Researcher: The binder covers a helix, the loop after it and a neighbouring strand on the mannitol-specific phosphotransferase system IIBC component of Actinomadura luteofluorescens.

The target is: MNGKDIRKLVIACDAGMGSSVMLAGQLRKALRKQDVAVEHTPVDAIPADADVVVCHTGLAARARRGAGGTPVIPFEVYLGDPAVDRLVKAIKDGGEVDA

The starting antibody Fv, numbered sequentially along each chain, is: VH: EVKLHQSGAELVNPGASVKISCKAPGYSFTNQIMEWVKQRPGHGLEWIGEIDPEVGWTNYNEKFKDKATFTADTSSNTAYMQLSSLTSDDSAVYYCAKDAFRYWGQGTTVTVSS VL: DIELTQSPSSMYASLGERVTITCKASQDISNYLNWFQQKPGKSPKTLIYHANRLKDGVPSRFSGSGSGQDYSLIISSLEFEDMGIYYCLQLYDDPTTFGGGTKLELK

Modelled complex:
Amino acid sequence: MNGKDIRKLVIACDAGMGSSVMLAGQLRKALRKQDVAVEHTPVDAIPADADVVVCHTGLAARARRGAGGTPVIPFEVYLGDPAVDRLVKAIKDGGEVDA
Amino acid sequence: EVKLHQSGAELVNPGASVKISCKAPGYSFTNQIMEWVKQRPGHGLEWIGEIDPEVGWTNYNEKFKDKATFTADTSSNTAYMQLSSLTSDDSAVYYCAKDAFRYWGQGTTVTVSS
Amino acid sequence: DIELTQSPSSMYASLGERVTITCKASQDISNYLNWFQQKPGKSPKTLIYHANRLKDGVPSRFSGSGSGQDYSLIISSLEFEDMGIYYCLQLYDDPTTFGGGTKLELK
């Protein structure tokens, strides 16, 4: 999938995690010039219309079972994670997004 | 389709304040930045600024930073723009927009009386 | 600020005519350009986003082209309902800025 085709980015999280709200806000700020919606949802409730899923590595296996073939980008840290930075760059510059 | 509904027309006195609302569907309110735009005959369209409705981050056009204040209420899925110290130059139609300007509100006319 | 210059400022066209409206940016804006239509007393209606992507529900006679600094809106066969004012806007850099508009009237 090319990053320029992403319209909906979903952060899959455990219920009630404030860190996912913070990450969603950071991604919306970074992507504010892109026509991309940024949401967060429980890992067991990933919407079918997600174009890419972002989650902590501890949730990656569960996210992949619920994502249906949508790319899942796991991260280790909520701030400055290289995988998240590469995803943002791919969305802005039109690079490939791989699970 | 995202439908944005704005509050009705306002006739206000110079020096007063006005607060314009923009309601979005709940499924789209917090997932995207809300934009605000001013339109006047002879001056075209001007970007006022933007807000992240979930976390409250704001970014203002320098021209409007002392004129406009953005807030949002996630419980009502409504964003607000307050305009202060009104003058005749503030008489305009004001729009909200979402999803990088793919969706626009119907506009709110503000008329500042003399 | 990035300036957008639309041409022409106004025009008359006949039903069925191919109409081209241009928008020139003062710098490269990398396809971060939208086209919208506004009819008198009505709110803006987005037609094209990201230079060449047709918004859902917009008739296929509308298309966008261009890159870098030079962009065009094309109406392949003008219909009566296409009368109004057409604007470009750029969202490459702050502040977001708008073209001056092109008024399209039936001949």

Modeller: All structures and binding outcomes here are computed, not measured. Each round edits the template, the best design so far.

Researcher: True or false: heavy T30E/light Y92I weakens binding.

Modeller: True, binding is predicted to weaken. Heavy 30, in CDR-H1, keeps its backbone hydrogen bond to target R28, and light 92, in CDR-L3, still only grazes target K33. These contacts don't explain the loss.

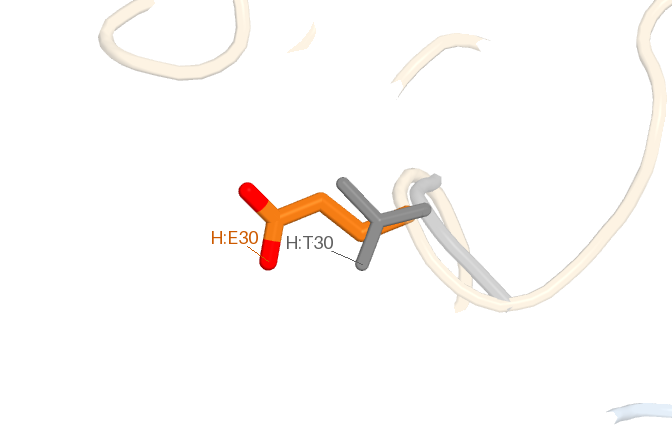
Heavy T30E, with no target residue near enough to draw; close-ups show old side chains gray, new ones orange and target residues blue. Each close-up shows one of several predicted models, with close polar atoms joined by dashes; the description keeps to bonds found in a majority of the models.

Researcher: With heavy A100L/light L91S, does the binder hold on differently?

Modeller: Yes, it is predicted to hold better. In CDR-H3, alanine touches only target D35, while leucine spreads across target K33, Q34 and D35. Light S91 mostly gives up leucine's packing on target K33. Broader cover of the loop may explain the gain, though the edits come together. Both enter the template.

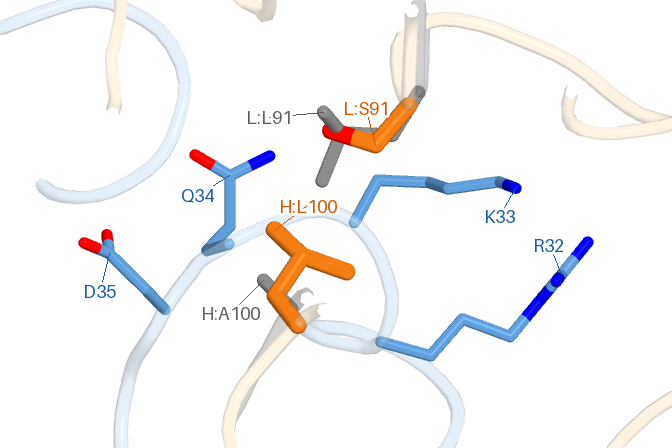
Heavy A100L/light L91S beside target R32, K33, Q34 and D35.

Researcher: What is the expected effect of heavy E54V?

Modeller: Diminished binding is expected. This CDR-H2 glutamate packs on target V21, forms a salt bridge with R28 and hydrogen-bonds to H40. Valine merely rests against target R28, so the missing charge and reach probably matter.

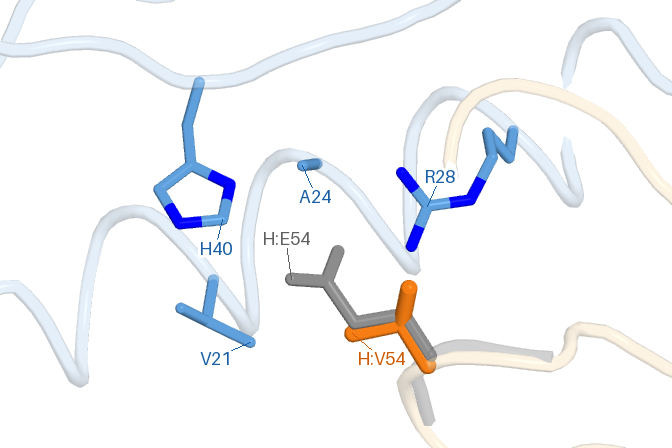
Heavy E54V with target V21, A24, R28 and H40.

Researcher: What happens to affinity with light Y32K/S91L?

Modeller: Predicted affinity rises. In CDR-L1, lysine drops tyrosine's bond to target K4, keeps one to Q34 and adds one to the K33 backbone. The restored light L91 only brushes the target. Heavy W57 gains a bond to the target G25 backbone, while heavy T30 and N31 lose their backbone bonds, so the cause is hard to assign. Both edits carry forward.

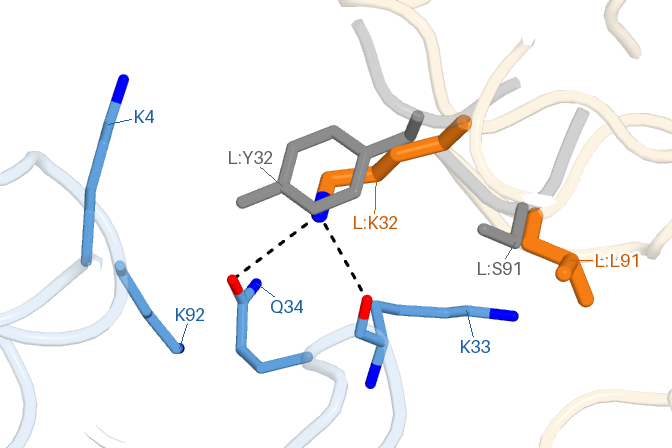
Light Y32K/S91L with target K4, K33, Q34 and K92.

Researcher: Does heavy D52E/L100G make it stick better?

Modeller: No, predicted binding is far worse. The longer acid in CDR-H2 keeps the salt bridge to target R28 and adds packing on G25 and R28, but glycine loses leucine's contact with target D35. The binder shifts position, and either crowding or lost packing could be responsible.

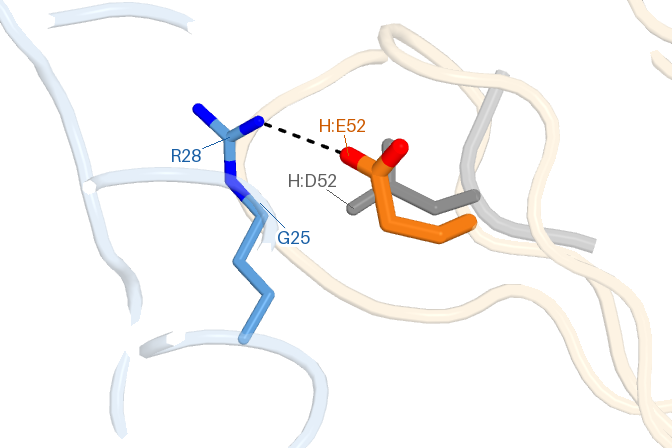
Heavy D52E beside target G25 and R28.

Researcher: True or false: heavy R102K/light R53K weakens binding.

Modeller: False, predicted binding is about the same. Lysine in CDR-H3 keeps the salt bridge to target D35 but sits near the positive R7. In CDR-L2, light K53 leaves that same arginine, so one repulsion may replace another. The template stays.

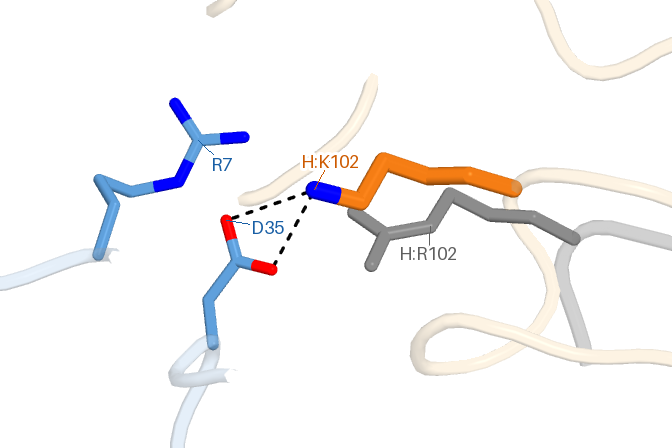
Heavy R102K with target R7 and D35.

Researcher: Does heavy W57Y/R102K change the hold?

Modeller: Yes, the modelled hold loosens. The CDR-H2 tryptophan bonds to the target G25 backbone and lies against K29 and R32, whereas tyrosine hardly reaches the helix. Heavy K102 keeps its salt bridge, making the smaller ring the likelier cause.

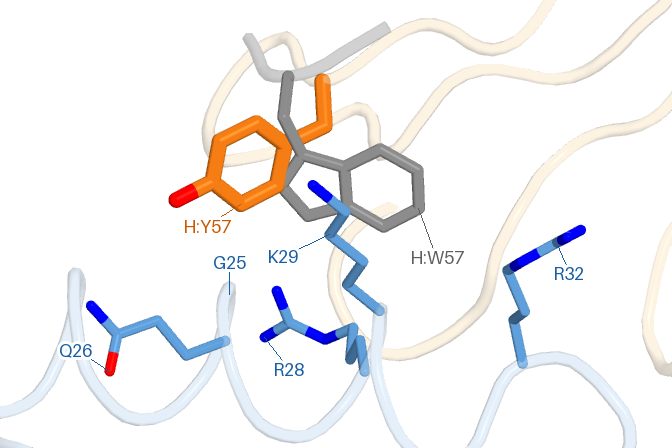
Heavy W57Y with target G25, Q26, R28, K29 and R32.

Researcher: What should we expect from heavy D52Y/light Y49M?

Modeller: Greatly diminished binding is expected. Tyrosine packs on target R28 but cannot replace aspartate's salt bridge, and light 49, in the framework, loses its faint touch on target D35. The binder shifts, and heavy E54 loses target V21 and H40. Both substitutions at heavy 52 accompany a shift, suggesting a tight site, though neither comes alone.

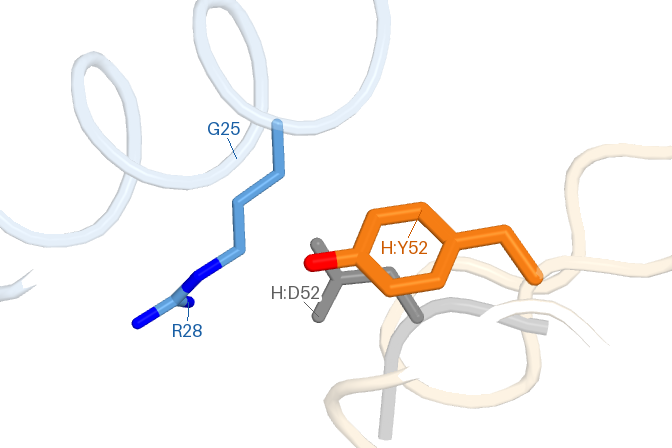
Heavy D52Y beside target G25 and R28.

Researcher: How does affinity respond to heavy T30S/light D93P?

Modeller: Predicted affinity falls sharply. Serine forms a backbone bond to target R28, and light 93 skims target K33 either way. Heavy N31 loses packing on target E39. Proline might strain CDR-L3, but the contacts give no clear explanation.

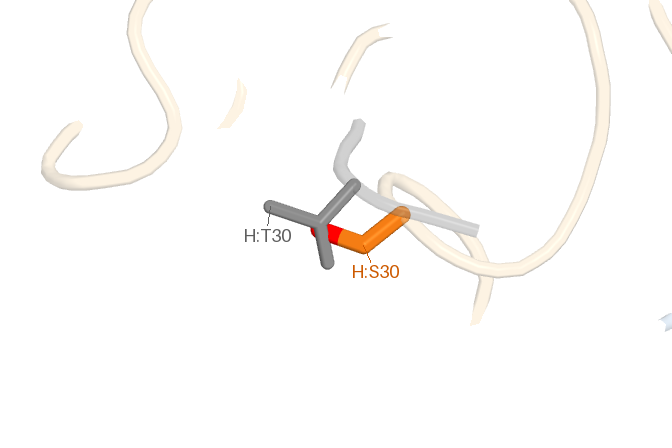
Heavy T30S, with no target residue close enough to draw.

Researcher: Does heavy E54H/light R53K improve binding?

Modeller: No, it is predicted to be much worse. Histidine loses glutamate's contacts with target V21 and H40 and scarcely meets R28, and the binder moves. Light K53 again makes no lasting contact. As with valine, losing the acid is the likely problem.

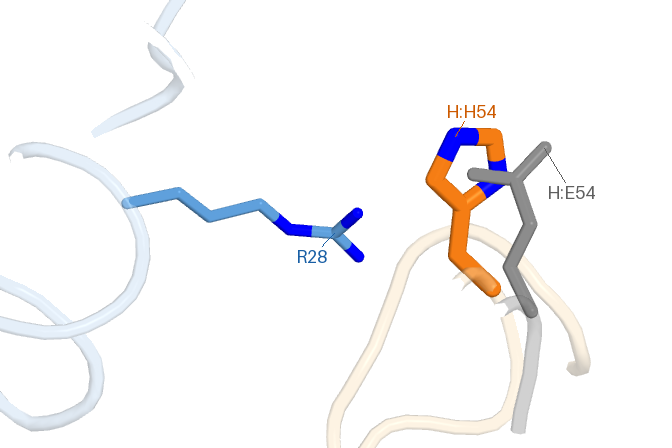
Heavy E54H near target R28, with the old binder laid onto the new pose.

Researcher: True or false: heavy Q32R weakens binding.

Modeller: False, predicted binding improves. This CDR-H1 glutamine has no stable contact, while arginine forms a salt bridge with target D35 and packs on V36 and A37. Heavy T30 and N31 also regain their backbone bonds. A long, positive side chain seems to suit the junction of acidic loop and strand. The edit joins the template.

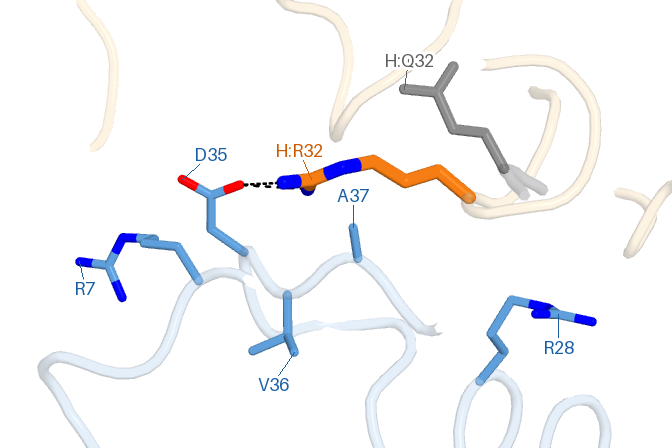
Heavy Q32R with target R7, R28, D35, V36 and A37.

Researcher: Is the hold any different with heavy N31M/V55F?

Modeller: Yes, the predicted hold is far weaker. Asparagine packs on target A37 and E39, bonds to E39 and pairs backbone to backbone with V38; methionine keeps almost none of this. Phenylalanine in CDR-H2 extends valine's contacts from target V21 and G25 to A24 and R28, but heavy E54 loses V21. Either detachment from the strand or crowding at the helix could contribute.

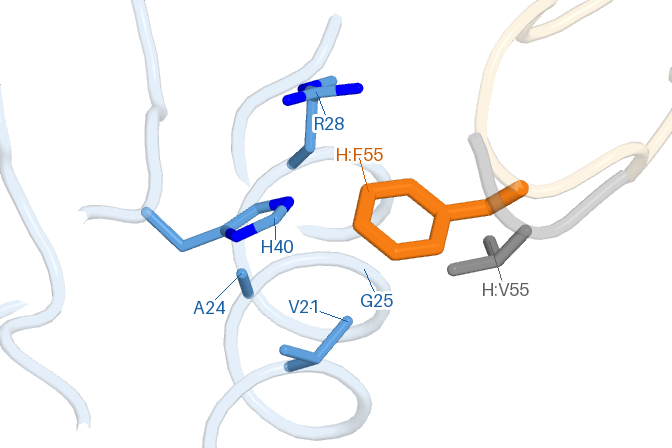
Heavy V55F with target V21, A24, G25, R28 and H40.

Researcher: What effect is expected from light D93Q?

Modeller: Essentially none is expected. Both residues just graze target K33, so this charge seems dispensable. The template is unchanged.

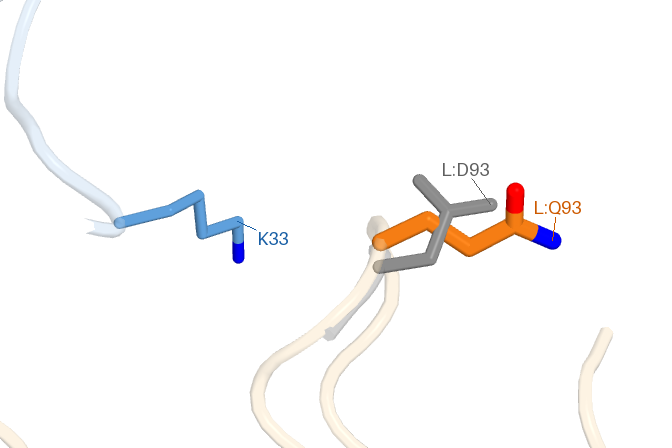
Light D93Q near target K33.

Researcher: What does light D94A do to affinity?

Modeller: Predicted affinity falls. Unlike its CDR-L3 neighbour, this aspartate forms salt bridges with target R32 and K33. Alanine loses both, which probably explains the drop.

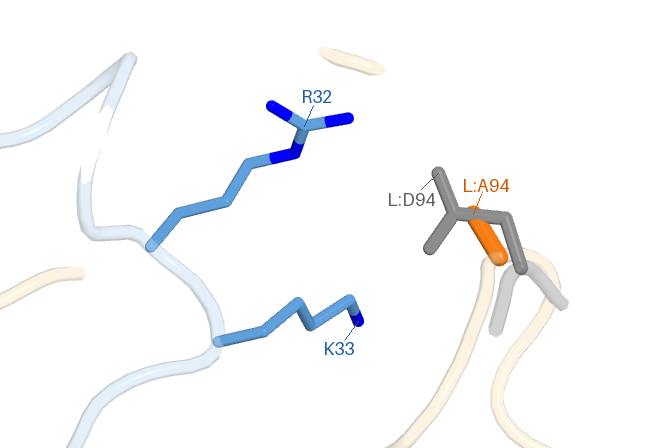
Light D94A with target R32 and K33.

Researcher: Does heavy L100H/light D93S help it stick?

Modeller: No, modelled binding worsens. Leucine packs on target Q34 and D35; histidine leaves D35, packs on K33 and Q34 and bonds to the R32 backbone. Light 93 stays peripheral. Losing target D35 may matter, as it may with glycine, but neither edit is isolated.

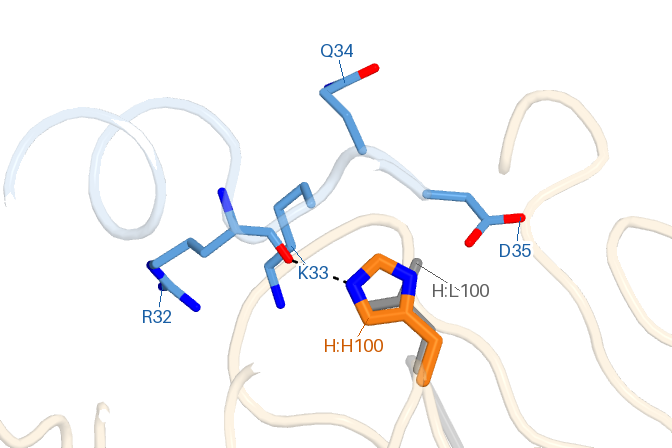
Heavy L100H with target R32, K33, Q34 and D35.

Researcher: True or false: heavy L100S/light R53Q weakens binding.

Modeller: False, it is predicted to bind about as well. Serine gives up target Q34 but touches and hydrogen-bonds to D35, as light H50 now does too. Light Q53 removes a positive charge near target R7. These changes may offset leucine's lost bulk. The template stays.

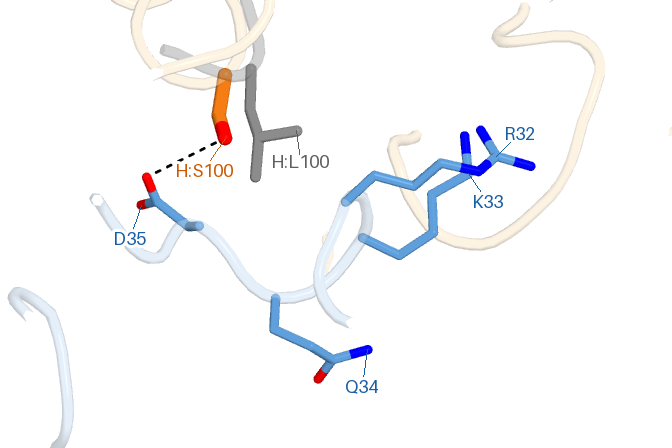
Heavy L100S with target R32, K33, Q34 and D35.

Researcher: What is expected from heavy E54V on the current template?

Modeller: Weaker binding is again expected. Valine packs on target R28 but forfeits the salt bridge and the contacts with V21 and H40. Heavy W57 also loses its bond to target G25. The gains elsewhere apparently don't make this glutamate expendable.

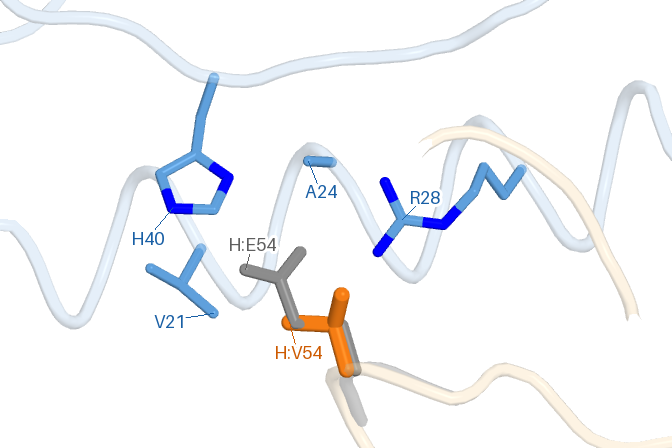
Heavy E54V beside target V21, A24, R28 and H40.

Researcher: Which design is best overall?

Modeller: The one with heavy Q32R/A100L and light Y32K, with light 91 back at leucine. Its modelled interface is confident, and it is predicted to bind far better than the start.

Its sequence is: VH: EVKLHQSGAELVNPGASVKISCKAPGYSFTNRIMEWVKQRPGHGLEWIGEIDPEVGWTNYNEKFKDKATFTADTSSNTAYMQLSSLTSDDSAVYYCAKDLFRYWGQGTTVTVSS VL: DIELTQSPSSMYASLGERVTITCKASQDISNKLNWFQQKPGKSPKTLIYHANRLKDGVPSRFSGSGSGQDYSLIISSLEFEDMGIYYCLQLYDDPTTFGGGTKLELK

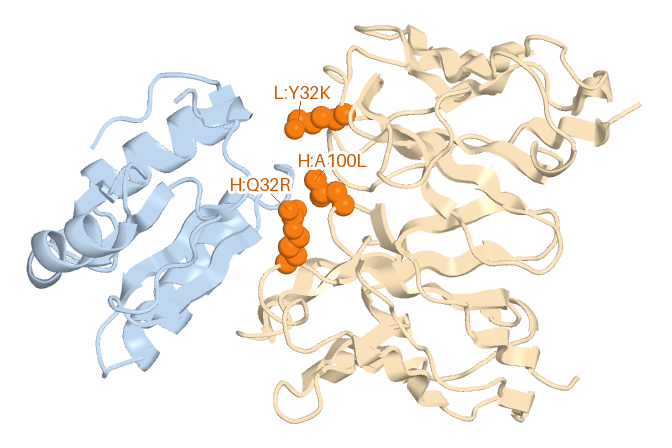
The final complex, target pale blue and binder pale orange, with side chains that differ from the start as orange spheres.

Researcher: What does this target want from a binder?

Modeller: The predictions favor acids facing its basic helix and loop: heavy D52 and E54 at target R28, heavy E50 at target R32, and light D94 at target R32 and K33. Target D35 suits positive partners, heavy R32 and either arginine or lysine at heavy 102, plus contact from leucine or perhaps serine at heavy 100.

They also favor heavy W57's broad ring and the compact heavy V55 on the helix, heavy N31 along the strand, and light K32 reaching the loop backbone. Light 53 and 93 look more permissive.

Avoid removing the acids at heavy 54 and light 94. With less certainty, because these edits come in pairs, avoid enlarging heavy 52 or 55, shrinking heavy 57, replacing heavy 30 or 31, glycine or histidine at heavy 100, and proline at light 93.